The starting design was a nanobody directed at a lipocalin-like domain-containing protein from Cyclobacteriaceae. All structures and binding effects described here were predicted by computation, with no experimental measurements behind them.

Target sequence: MNRLPLFILILGLFSCNLDGNETSPSTNISVAELTEDLVQNSGLRVVQFIEDGVDETSDYTGFIFNFSTDGRVTATRNDQVVSGTYRVFRDDGETELAMIFPANSVLNEFTDDWYFRGKTNNRITFEDDDPDDDLDRIVFEY

Starting nanobody: DVQLQASGGGSVQAGGSLRLSCVASQNILIFIRLGWYRQVPGSQRERVALIILDSIKYAGSVEGRFTISRDNAKNSIYLQMNNLKPEDSAVYYCRARSLKSYWGQGTQVTVSS

Modelled complex:
Amino acid sequence: MNRLPLFILILGLFSCNLDGNETSPSTNISVAELTEDLVQNSGLRVVQFIEDGVDETSDYTGFIFNFSTDGRVTATRNDQVVSGTYRVFRDDGETELAMIFPANSVLNEFTDDWYFRGKTNNRITFEDDDPDDDLDRIVFEY
Amino acid sequence: DVQLQASGGGSVQAGGSLRLSCVASQNILIFIRLGWYRQVPGSQRERVALIILDSIKYAGSVEGRFTISRDNAKNSIYLQMNNLKPEDSAVYYCRARSLKSYWGQGTQVTVSS
Repeated sequence: MNRLPLFILILGLFSCNLDGNETSPSTNISVAELTEDLVQNSGLRVVQFIEDGVDETSDYTGFIFNFSTDGRVTATRNDQVVSGTYRVFRDDGETELAMIFPANSVLNEFTDDWYFRGKTNNRITFEDDDPDDDLDRIVFEY
Repeated sequence: DVQLQASGGGSVQAGGSLRLSCVASQNILIFIRLGWYRQVPGSQRERVALIILDSIKYAGSVEGRFTISRDNAKNSIYLQMNNLKPEDSAVYYCRARSLKSYWGQGTQVTVSS
């Protein structure tokens, strides 16, 4: 809302239907298309990370995410490398990114099922599917 | 199920000190992130201090005045708040994360000028 107006207009106002129109959250992305977006756009950066409604983006500044076709994901910051696995799949009409990172790592909060909510030319937005809790969100930029 | 009990809030004049405590119902060694957060009504909850693995982080507004610590034997985390300012007035919450996050009930801190 008040910090990233263009970003907020894209993400906050139009996460509302499944027909793929201008107001749709774009949850109708195929597994193949989302996987291609993640793999082909090497060097994904975290530009927003919200956990339980708290902005924790600064914890992940400088990490570069790389998704491989074999189901591996790595996040690298300076000399720090954290390796995990990922899977893109459909469930209950939603396309999801499941990531698993080591439980005892700085990326512990990324281990979850993340629901695709939309993309722009250079950003992909995911949210946790916990409707009763505060916002959980990842925005990758490439 | 993990329960967190926060305490130690109260009223204090500016320049004073308070120490918050948060006791976990389980061994806190299982948590990757342990932190203190605060919220003023109508605003988003903001992070004040964090222990993540072997690192500690503070919000810029409290750095040098607040100290987060832990006592594993007592399953507790603490927030020592020195040189308190009226803008530190808020409800303070503790948080612990393993595979998911757990939040304590808030404790009110009120700093009068």

Residues are numbered sequentially along each chain, without an antibody numbering scheme. The nanobody sat across two stretches of loop and helix on the target, E51 to Y60 and A103 to E109, which together presented an acidic surface. Binder R33 in CDR1 formed salt bridges with target E56, D59 and E109 and a hydrogen bond to Y60. In CDR3, R95 paired with target E56 and E109, and R97 with E51, while binder R47 and K57 both reached target D59.

Around these charges, binder I32 rested against target A103, N104 and N108, and the CDR2 residues I52 and L53 against V106. From the framework, Y37 and R45 leaned on target V54, and W103 hydrogen-bonded to target D52. This design served as the first running best. Each mutant was made from the running best and compared with it, and every change refers to a binder residue.

The first mutant, R33→V + L53→I + S98→Q + S101→D, made the modelled interaction much weaker. It could not be placed reliably on the target, so its contacts are unknown. Valine cannot make the salt bridges of R33, and D101 put a negative charge at a position near target E51 and D52. Either could have mattered, but the four changes cannot be judged separately.

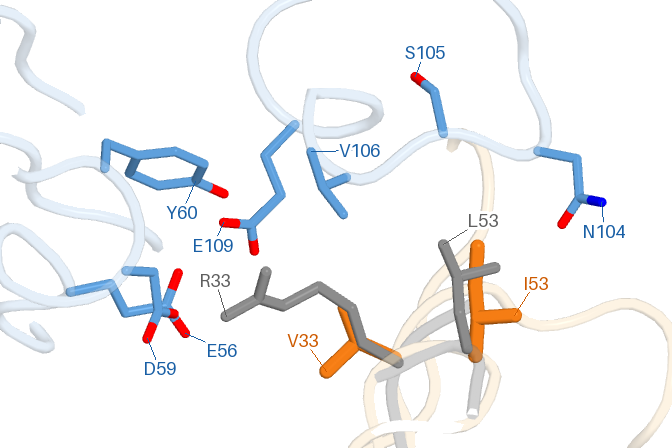
R33→V and L53→I laid onto the earlier design's pose near target E56, D59, V106 and E109, with old side chains gray, new ones orange and target residues blue. Only one of the repeated predictions is pictured each time, with dashes for its possible hydrogen bonds; some don't hold up in repeat predictions, and the text doesn't count them.

With L29→D + I32→V + L50→Y + S98→L, the modelled interaction became stronger. In CDR2, L50 had only grazed target D59, whereas Y50 lay against it and hydrogen-bonded to it. V32 kept target N104 and N108 but lost A103. L98 retained the backbone hydrogen bond to target N108, and position 29 had no lasting contact before or after.

Elsewhere, binder R47 settled against target V54 and E56, while the K57 salt bridge and the W103 hydrogen bond disappeared. The tyrosine was a plausible contributor, though this mutant did not isolate it. All four changes were carried into the new running best.

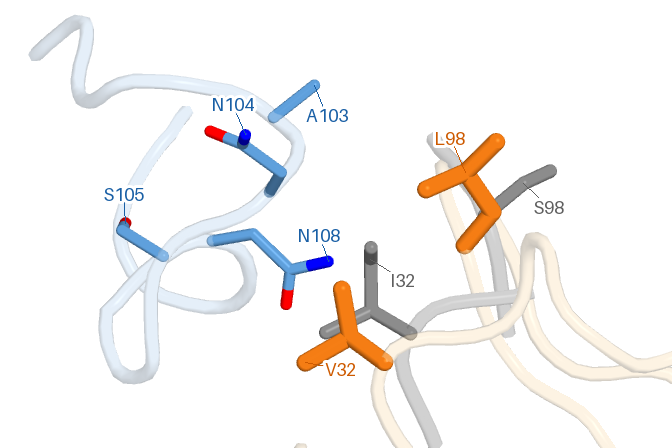
I32→V and S98→L with target A103, N104, S105 and N108.

K57→S was expected to hurt. This CDR2 lysine now only brushed target D59, and serine made no consistent contact. However, binder Y50 also lost its hold on D59, and L53 slipped off target V106. The lysine may have supported the arrangement of CDR2, or supplied useful positive charge near an acidic surface, so it stayed.

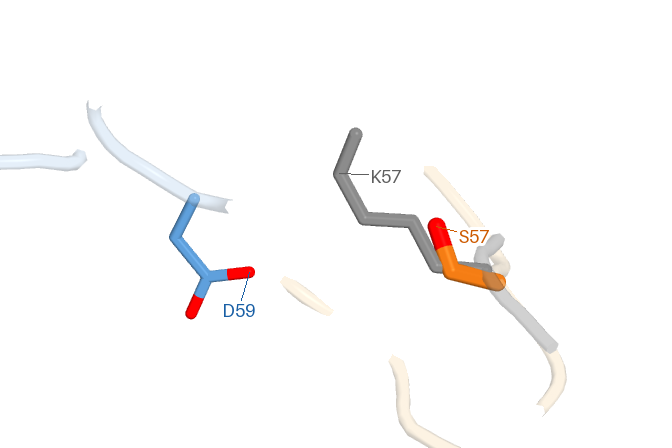
K57→S beside target D59.

R33→W weakened the modelled interaction greatly, leaving no trustworthy pose. Arginine's positively charged guanidinium group can donate several hydrogen bonds at once, and here it had engaged target E56, D59, E109 and Y60. Tryptophan is bulky, rigid and neutral. Because it was the only change, this was direct evidence that the predicted interface depended on R33, probably for both charge and shape.

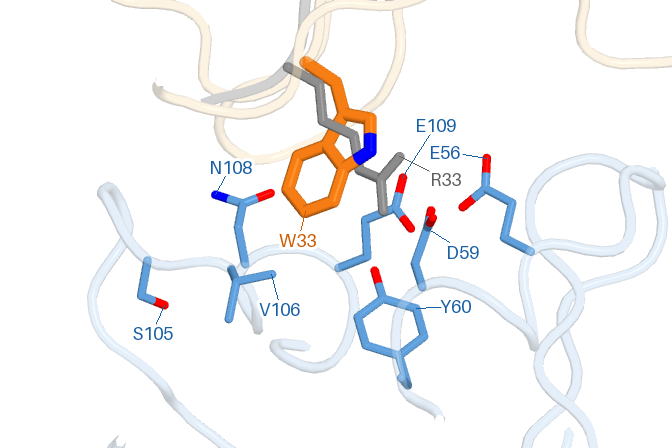
R33→W among target E56, D59, Y60 and E109.

L99→M left the modelled interaction essentially unchanged. The CDR3 leucine had rested on target A103, and the longer methionine reached T111 as well. An extra contact did not translate into a predicted gain, and leucine was retained.

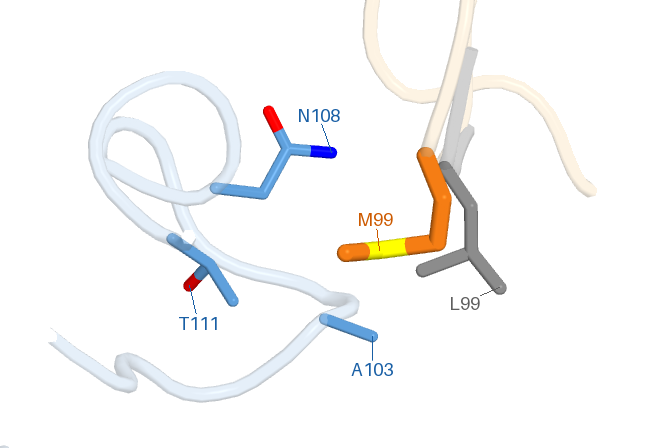
L99→M with target A103, N108 and T111.

The combination Y50→T + R95→Y + R97→G + L98→Y was expected to hurt badly, and it yielded no dependable placement. It removed the ring lying against target D59 along with both CDR3 arginines, which in the running best had shared target E51, E56 and E109. Losing so much complementary charge was a likely cause, although no single change could be blamed.

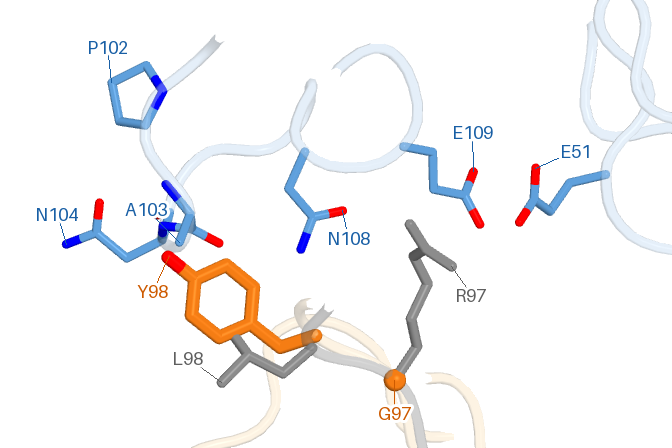
L98→Y and R97→G laid onto the earlier design's pose near target E51, A103, N108 and E109.

Y50→N gave a weaker modelled interaction. Asparagine still hydrogen-bonded to target D59 but was no longer pressed against it as the ring had been, and binder R47 lost its packing on target V54 and E56. A hydrogen bond alone apparently could not replace the tyrosine.

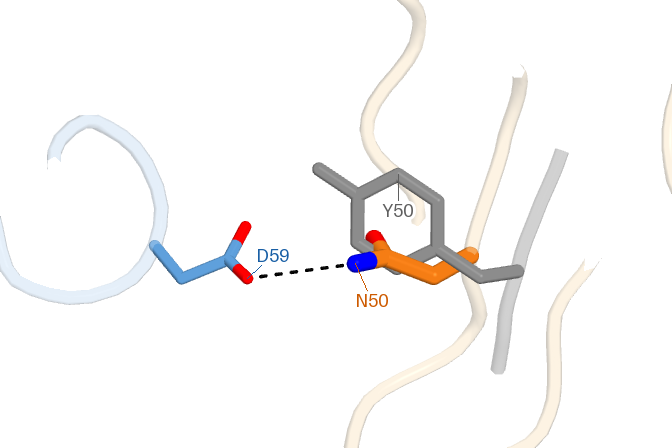
Y50→N next to target D59.

The modelled interaction also weakened with Y50→L, which restored the starting residue. Leucine cannot hydrogen-bond through its side chain, and it scarcely reached target D59. Binder K57 and W103 regained their earlier bonds, but R47 again came away from target V54 and E56 and lost a hydrogen bond to S58. Together, the two substitutions suggested that tyrosine supplied both a hydroxyl for the carboxylate and a broad ring that may have helped position R47. Y50 remained.

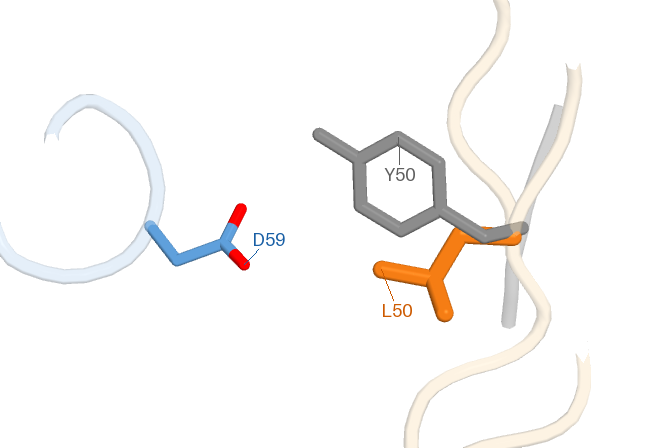
Y50→L next to target D59.

I30→N was expected to help. Neither residue at this CDR1 position kept in contact with the target. Binder W103 recovered its hydrogen bond to target D52, while V32 left target N104 and R97 lost its salt bridge to E109. These mixed shifts did not explain the gain, though an indirect effect on the loop was possible. The mutant became the running best.

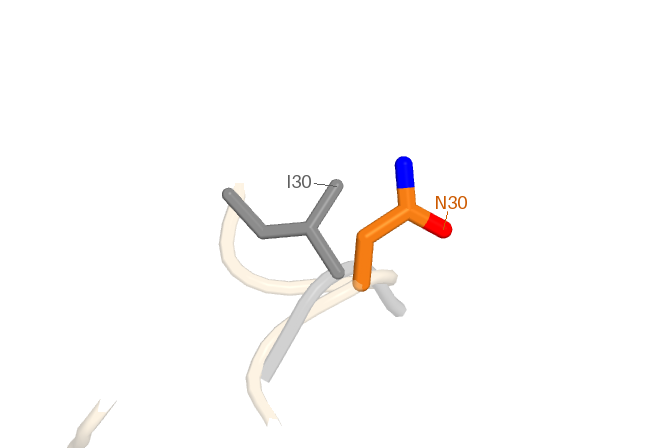
I30→N, with no target residue close enough to be drawn.

After L53→G, the modelled interaction was weaker. Leucine had covered target N104, S105 and V106, whereas glycine, lacking a side chain, only skimmed V106. Binder V32 and I52 picked up contacts with target N104 and V106, respectively, but apparently did not compensate. The loss of nonpolar surface, perhaps with a more flexible CDR2, could account for the result, and L53 was kept.

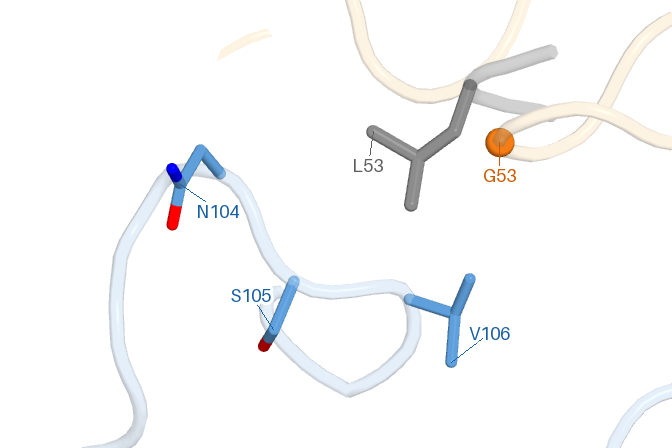
L53→G opposite target N104, S105 and V106.

Y50→Q + I52→M + L98→F + S101→M was expected to hurt. M52 extended beyond target D59 to Y60 and V106, M101 lay against target E51 and E109, and F98 preserved the backbone bond to N108. However, Q50 kept only the hydrogen bond to target D59, and binder R45 and R47 both left target V54. The pattern resembled the asparagine mutant, so the missing ring may have contributed, but the other changes could not be excluded. None was adopted.

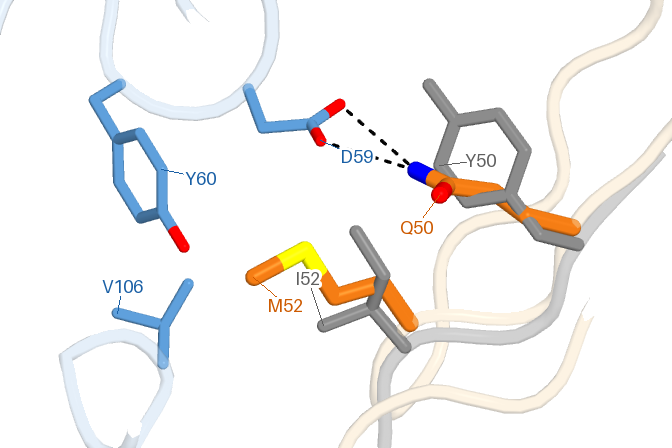
I52→M and Y50→Q with target D59, Y60 and V106.

I52→L strengthened the modelled interaction. Isoleucine had been resting on target D59 alone; leucine kept that contact and also reached V106. The two residues are the same size, but leucine branches one carbon farther from the backbone, which probably gave a better fit against the valine. L52 joined the running best.

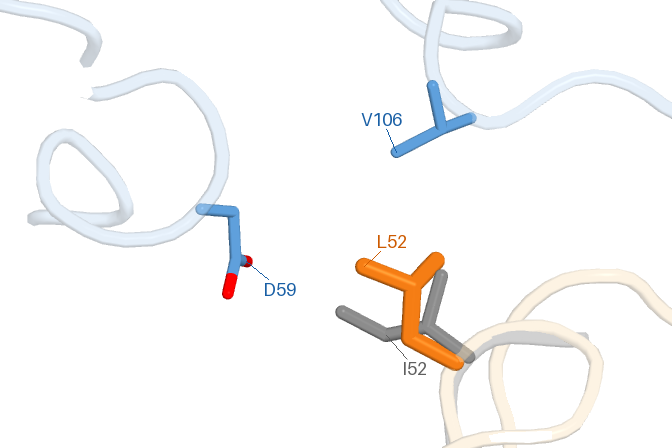
I52→L with target D59 and V106.

For R33→G + Y50→L + K57→S + L98→S, the modelled interaction was far weaker, and no credible pose emerged. Three of the replaced side chains had been at or near target D59. The Y50 and K57 changes had each been unfavorable alone, and glycine removed the whole R33 network, so several losses probably accumulated.

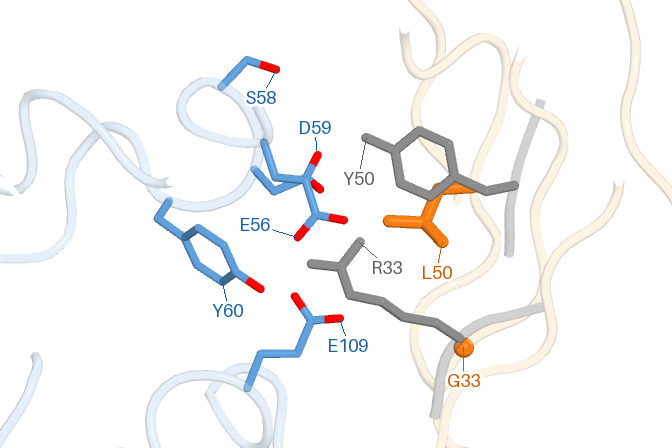
R33→G and Y50→L near target E56, D59, Y60 and E109.

R95→L was expected to hurt. The arginine had bridged target E56 and E109, while leucine found no stable partner. Binder R97 also rearranged, trading its salt bridge with target E51 for one with D52 and losing its hydrogen bond to N108. A shorter, nonpolar side chain seemed ill suited to these carboxylates, and R95 stayed.

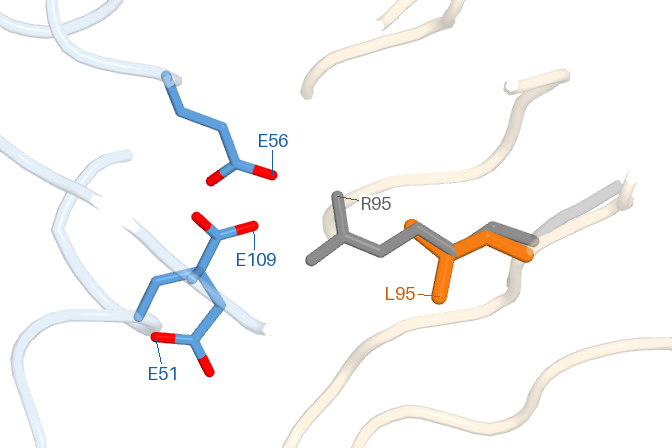
R95→L with target E51, E56 and E109.

R97→G made the modelled interaction weaker. Arginine had paired with target E51, hydrogen-bonded to N108 and lain along E109; glycine managed only a faint contact with N108. Binder V32 and L99 gained packing nearby, but this apparently did not replace a charged side chain linking both stretches of the target. The change was dropped.

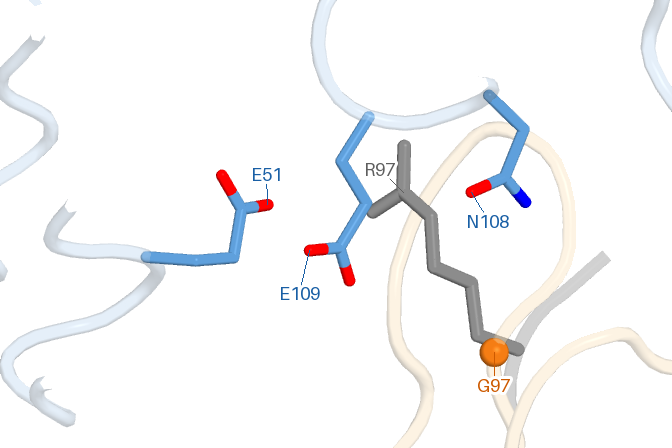
R97→G with target E51, N108 and E109.

The best design overall was the I52→L mutant, which carried L29→D + I30→N + I32→V + L50→Y + I52→L + S98→L relative to the start. Its modelled interaction was much stronger than the starting one, and its interface was predicted with confidence.

Final nanobody: DVQLQASGGGSVQAGGSLRLSCVASQNIDNFVRLGWYRQVPGSQRERVAYILLDSIKYAGSVEGRFTISRDNAKNSIYLQMNNLKPEDSAVYYCRARLLKSYWGQGTQVTVSS

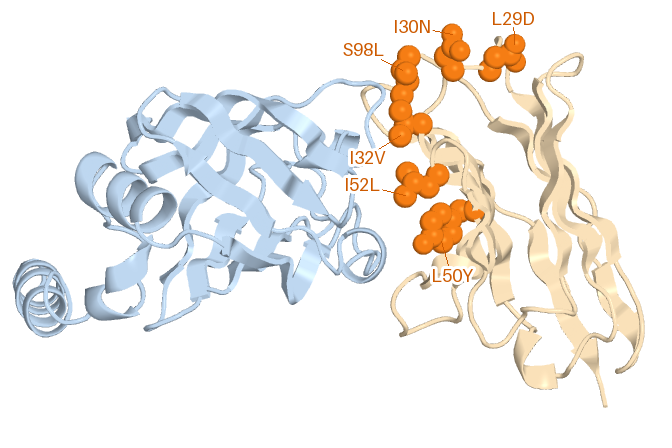
The whole final complex, with the target pale blue, the binder pale orange and side chains that differ from the start shown as orange spheres.

Against this target, the predictions favored long, positively charged side chains facing the acidic surface: binder R33 for target E56, D59 and E109, R95 for E56 and E109, and R97 for E51. Binder R47 added another salt bridge to target D59 and, with Y37 and R45, covered V54, although these framework positions were never varied. Around the charges, the predictions favored tyrosine at binder position 50 to pack against and hydrogen-bond to target D59, and leucines at 52 and 53 to cover V106. They also preferred K57 and N30, despite little or no direct contact.

The changes to avoid, by these predictions, were neutral replacements for the arginines at 33, 95 and 97, loss of the ring at 50, and trimming the side chains at 53 or 57. Added packing elsewhere did not make up for those losses in the models.